# Redesigning a minibinder against an Actinomycetota metal-binding protein

The target is a metal-binding protein from Actinomycetota.

Target sequence: MTCPCGHDEHRVPTTRDEIVAAMGLRNRLGDLLETVADDSSKWMSVMRCRECGRYWADDSLDSGHATLMFVYPIETGDPQAWLAQAQNVWA

Starting minibinder: HVEDISVDEMQELYKTDFIKFLEIMAEKIKADVPNIDEDELDKIVASLIKKVKDGEKSEEVIDELLDELAERLGGKAVNMVYAHGYL

Every structure and outcome described here is a computed prediction, and none comes from a laboratory measurement.

## Trial 1: Lys76Glu

Lys76, in the binder's fifth helix, rests against target Asn27. With glutamate in its place, the variant ranks far lower than the start, which remains the working design. No reliable binding arrangement emerges. The charge reversal may be responsible, although a contact with neutral asparagine does not explain why.

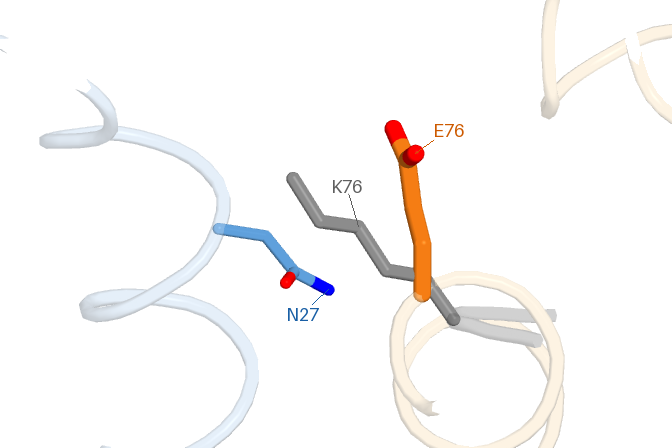
Lys76Glu beside target Asn27, with the old side chain in gray, the new one in orange and the target in blue. Here and below, any dashes link polar atoms that lie close in one sampled model; the discussion ignores those that don't recur across predictions.

## Trial 2: Ser6Gly

Binder Ser6 sits in a loop and only grazes target Asp17. Glycine leaves the ranking about level and is not adopted. It makes the same faint contact, suggesting that the serine hydroxyl contributes little.

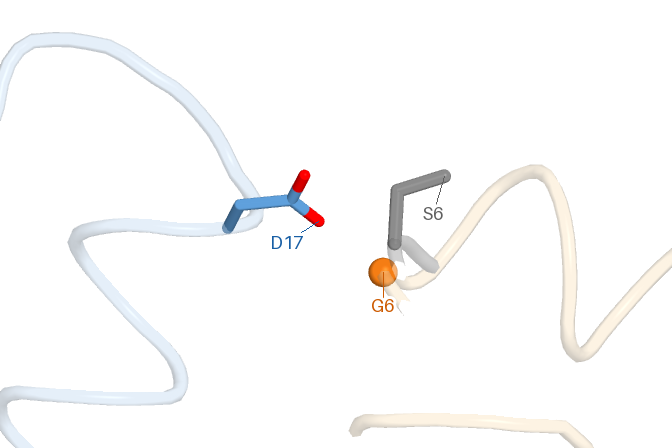
Ser6Gly next to target Asp17.

## Trial 3: Ala83Leu

In the binder's fifth helix, Ala83 lies against target Met23. The leucine variant ranks far lower, so alanine stays. The binder can no longer be placed with confidence. Both side chains are nonpolar, so size is the likely problem: a space that suits a methyl group may not admit leucine.

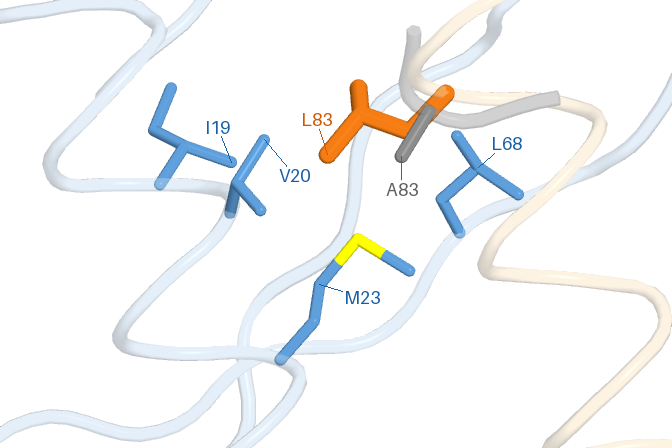
Ala83Leu with target Ile19, Val20, Met23 and Leu68.

## Trial 4: Val7Leu

Val7, in the binder's first helix, touches target Arg16 and Asp17 and makes a backbone hydrogen bond to the latter. Leucine ranks higher and enters the working design.

Leu7 keeps the hydrogen bond and lies against target Arg16 and Val20, while binder Leu87 gains contact with target Leu61. The longer side chain probably helps by reaching Val20 and covering more nonpolar surface.

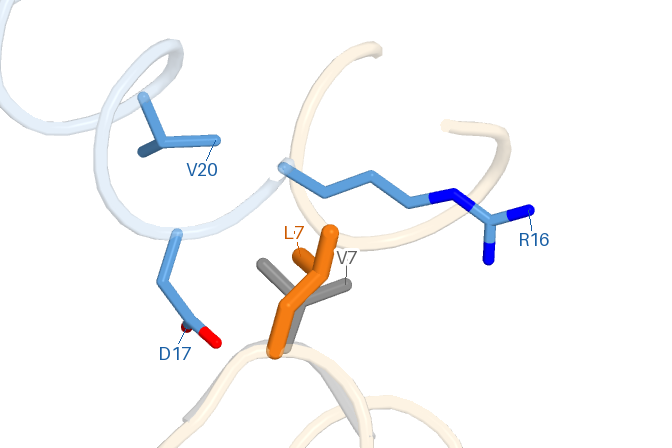
Val7Leu with target Arg16, Asp17 and Val20.

## Trial 5: His84Tyr

Binder His84, in the fifth helix, just brushes target Val20. Tyrosine ranks lower and is set aside. Both Tyr84 and binder Ala83 now meet Val20, but binder Leu87 loses target Leu61. The larger ring may shift the end of the helix, gaining local contact at a cost elsewhere.

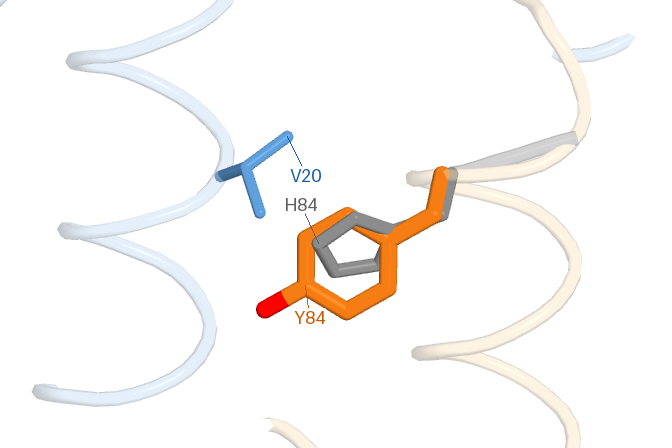
His84Tyr beside target Val20.

## Trial 6: Lys76Arg+Tyr82Leu

Both substitutions fall in the binder's fifth helix, where Lys76 meets target Asn27 and Tyr82 covers the target loop residues His65 and Ala66. The pair ranks far lower and is discarded, with no dependable model of the complex. Leucine may be a poor replacement for a broad aromatic ring, but its effect cannot be separated from arginine's.

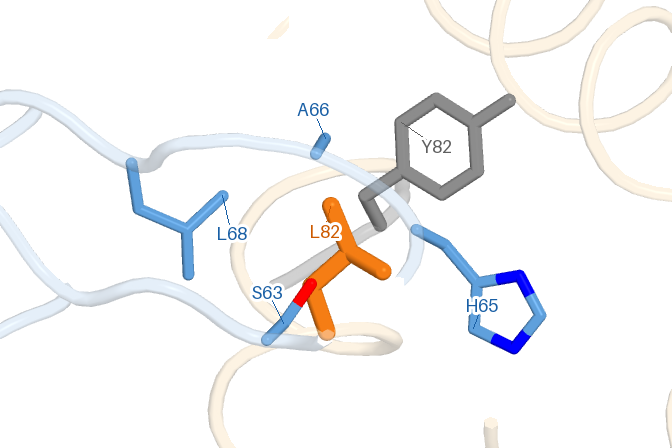
Tyr82Leu with target Ser63, His65, Ala66 and Leu68.

## Trial 7: Phe18Ile

Phe18, in the binder's second helix, has no lasting contact with the target. With isoleucine the design ranks lower, and phenylalanine is retained. Ile18 also stays off the interface, yet binder Met80 loses target Met23. Phenylalanine may support the internal packing that positions the fifth helix.

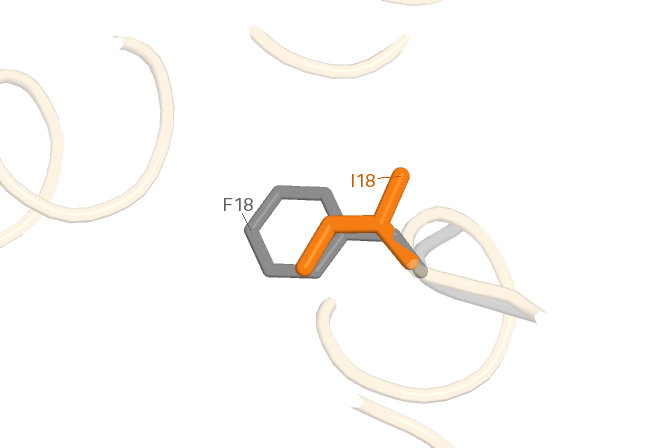
Phe18Ile, with no target residue near enough to draw.

## Trial 8: Lys76Glu+Tyr86Asn

Binder Lys76 touches target Asn27, while Tyr86, farther along the same helix, leans on target His65. Together the substitutions rank higher, and both carry forward.

Glu76 still meets Asn27, and Asn86 forms a hydrogen bond to target Arg16. Binder Ala83 and His84 gain target Val20, while binder Leu87 loses target Arg16 and Leu61. The new hydrogen bond may help, but neither substitution is isolated here. Since Lys76Glu alone ranks far lower in the starting design, its effect seems to depend on the rest of the binder.

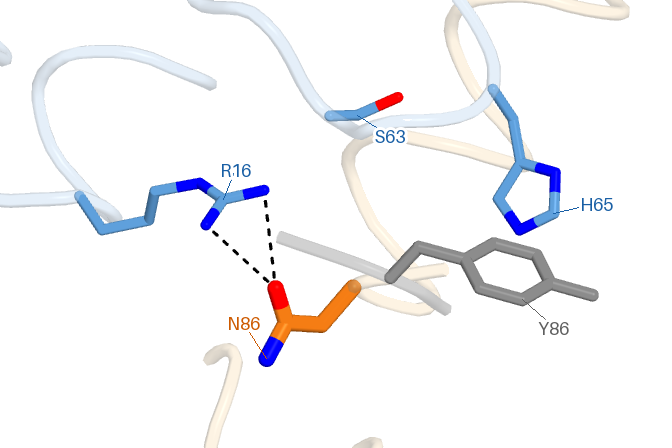
Tyr86Asn with target Arg16, Ser63 and His65.

## Trial 9: Ser6Lys+Pro34Trp+Leu87Tyr

Three binder loop residues change. Ser6 skims target Asp17, Pro34 nestles against target Asn27 and Arg28, and Leu87 lightly touches target Ser63 and His65. The combination ranks far lower and is dropped. Its placement is uncertain. Replacing compact, rigid proline with bulky tryptophan could disrupt that loop's fit, though the other substitutions may contribute.

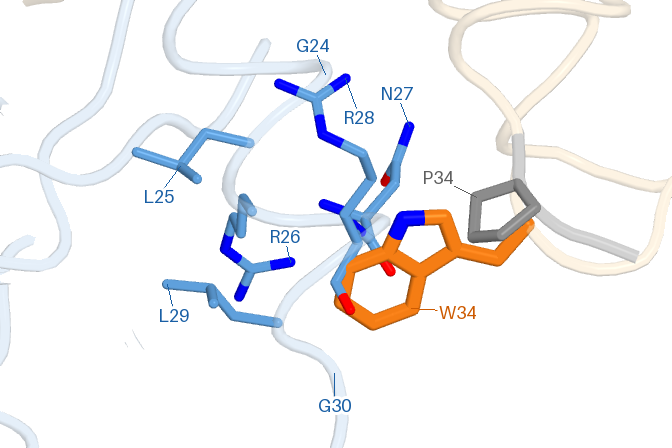
Pro34Trp, overlaid on the earlier design's pose, with target residues Gly24 through Gly30.

## Trial 10: Leu7Phe+Leu87Lys

Binder Leu7 now contacts target Arg16, Asp17 and Val20, while the terminal Leu87 grazes target Ser63 and His65. This variant ranks far lower, leaving the working design unchanged. No convincing complex is predicted. Phenylalanine might crowd the target helix, or lysine might bring positive charge too near Arg16.

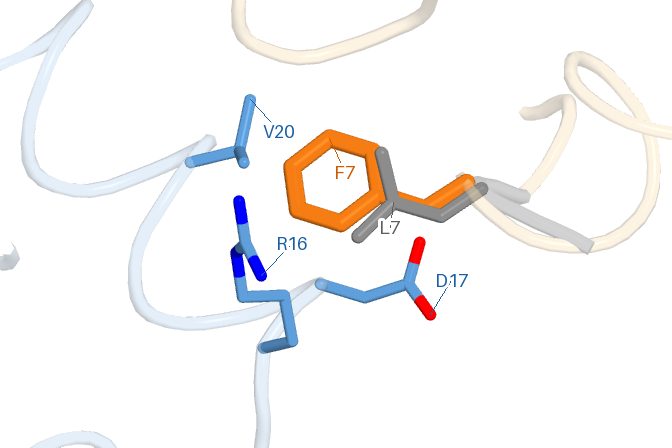
Leu7Phe, overlaid on the earlier design's pose, with target Arg16, Asp17 and Val20.

## Trial 11: Phe18Ile

Binder Phe18, still without a steady target contact, is now replaced in the design carrying Glu76 and Asn86. The result ranks far lower and is not kept. Ile18 makes no stable contact either, but binder Glu76 loses target Asn27 and binder Tyr82 loses target Ala66. This again suggests that Phe18 supports the fifth helix.

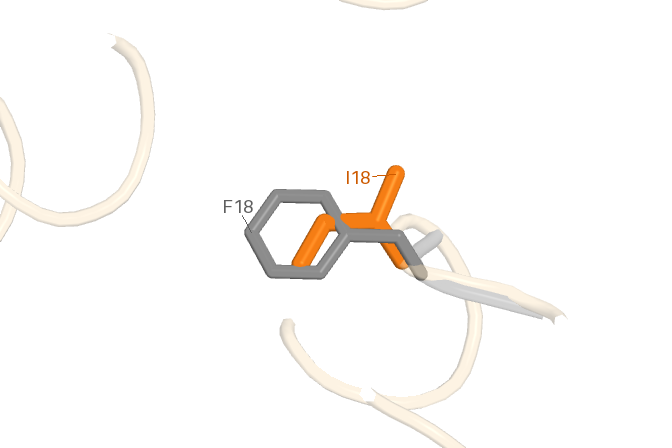
Phe18Ile, with no target residue within drawing distance.

## Trial 12: Leu7His+Asp32Glu+Asn86Thr

Binder Leu7 lies against target Arg16, Asp17 and Val20, and binder Asn86 hydrogen-bonds to Arg16. Asp32, in the binder's second helix, touches target Gly24, with a backbone hydrogen bond to target Asn27 and a salt bridge to target Arg28.

Ranking far lower, the triple substitution is rejected. Its contacts cannot be read reliably. Polar histidine may suit Val20 poorly, but any of the three changes could be responsible.

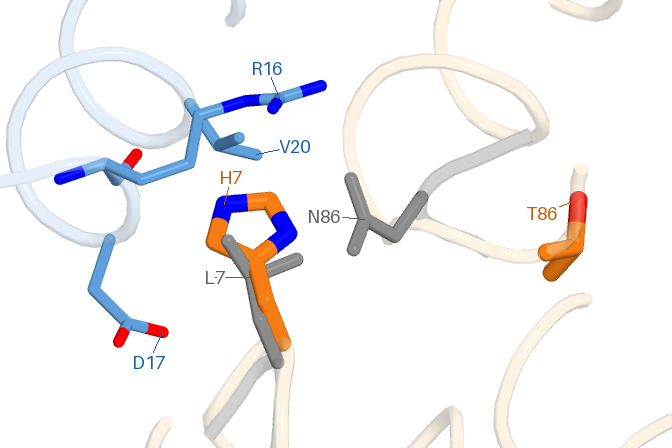
Leu7His+Asn86Thr, overlaid on the earlier design's pose, with target Arg16, Asp17 and Val20.

## Trial 13: Tyr14Phe+Gly85Leu+Asn86Tyr

Neither Tyr14 in the binder's first helix nor Gly85 in its fifth consistently touches the target, whereas Asn86 bonds to target Arg16. This set ranks higher and becomes the working design.

Phe14 and Leu85 remain off the interface, and the restored Tyr86 meets target His65. Binder Leu87 gains target Leu61 and a backbone hydrogen bond to Arg16, while binder Ala83 and His84 lose target Val20. Leucine favors helices more than glycine does and may steady this end of the binder, though no single substitution can take the credit. Glu76 evidently does not require Asn86.

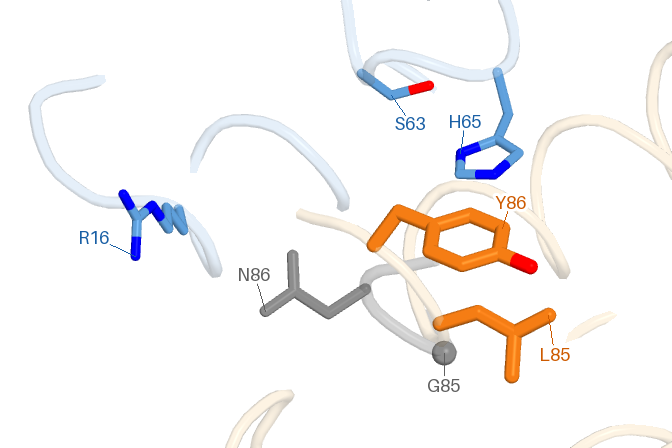
Gly85Leu+Asn86Tyr with target Arg16, Ser63 and His65.

## Trial 14: Leu7Tyr+Asp32His+Glu76Val

Binder Leu7 meets target Arg16, Asp17 and Val20, Asp32 engages target Gly24, Asn27 and Arg28, and Glu76 touches target Asn27. The variant ranks lower and goes no further.

The backbone hydrogen bonds at positions 7 and 32 survive, but Tyr7 loses Val20, His32 lacks the salt bridge, and Val76 scarcely reaches Asn27. Binder His32 and His84 pick up Val20, which apparently does not compensate for the other changes.

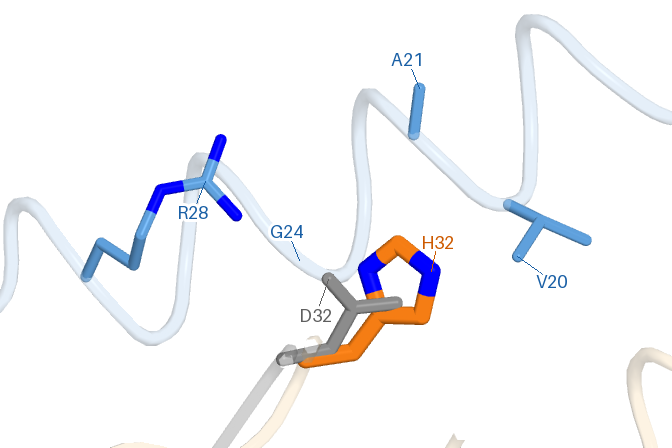
Asp32His with target Val20, Ala21, Gly24 and Arg28.

## Trial 15: Leu7Tyr+His84Ile+Tyr86Thr

Binder Leu7 sits against target Arg16, Asp17 and Val20, His84 brushes that same valine, and Tyr86 rests on target His65. With all three replaced, the design ranks far lower and is abandoned. The prediction settles on no trustworthy arrangement. Isoleucine and threonine both branch near the backbone and may unsettle the fifth helix, while tyrosine may fit poorly at position 7.

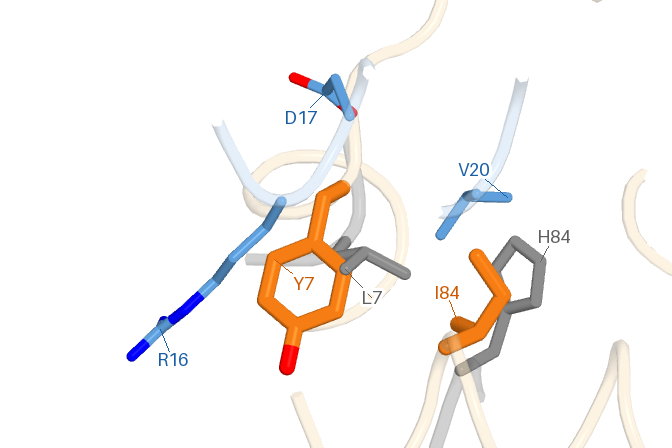
Leu7Tyr+His84Ile with target Arg16, Asp17 and Val20.

## Trial 16: Asp32Ala

Binder Asp32 touches target Gly24, makes a backbone hydrogen bond to target Asn27 and pairs its charge with target Arg28. Alanine ranks higher and joins the working design.

Only the backbone hydrogen bond remains, so the contacts do not explain the gain. Alanine favors helices, and the salt bridge may not have repaid the cost of stripping water from aspartate.

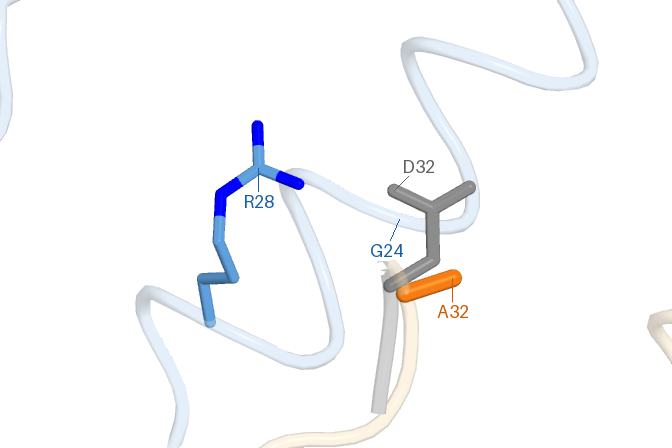
Asp32Ala with target Gly24 and Arg28.

## The final design

The best design is that of trial 16, carrying Val7Leu+Tyr14Phe+Asp32Ala+Lys76Glu+Gly85Leu. It ranks far higher than the start, and its interface is predicted with confidence.

Final sequence: HVEDISLDEMQELFKTDFIKFLEIMAEKIKAAVPNIDEDELDKIVASLIKKVKDGEKSEEVIDELLDELAERLGGEAVNMVYAHLYL

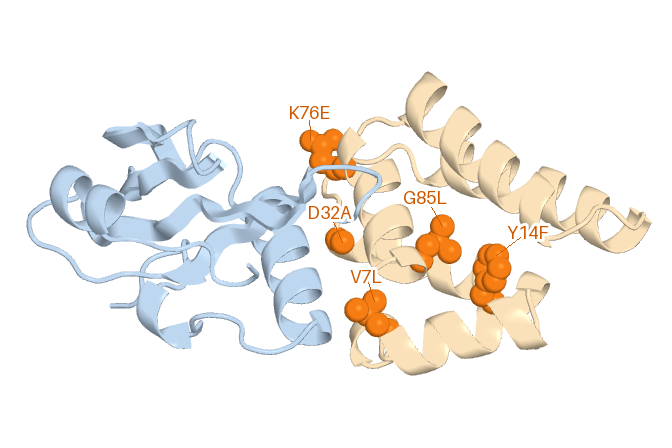
The final complex, with the target in pale blue, the binder in pale orange and side chains that differ from the start as orange spheres.

## What this target wants from a binder

Along the target's helical surface, the predictions favor leucine at binder position 7, reaching target Val20 and making a backbone hydrogen bond to target Asp17. Binder Asp8 forms a salt bridge with target Arg16. Binder Met80 and a small Ala83 cover target Met23. Around target Asn27 sit binder Ala32, Pro34 and Glu76: alanine suffices at 32, and the charge tolerated at 76 depends on context.

At the target's strands and loop, the favored design places aromatic Tyr82 and Tyr86 against target His65, Asn79 against target Leu68, and nonpolar Leu87 against target Leu61.

The predictions argue against leucine at 83, tyrosine at 84 and isoleucine in place of Phe18. Rings at 7, tryptophan at 34 and leucine at 82 also look unfavorable, though these appear only alongside other substitutions.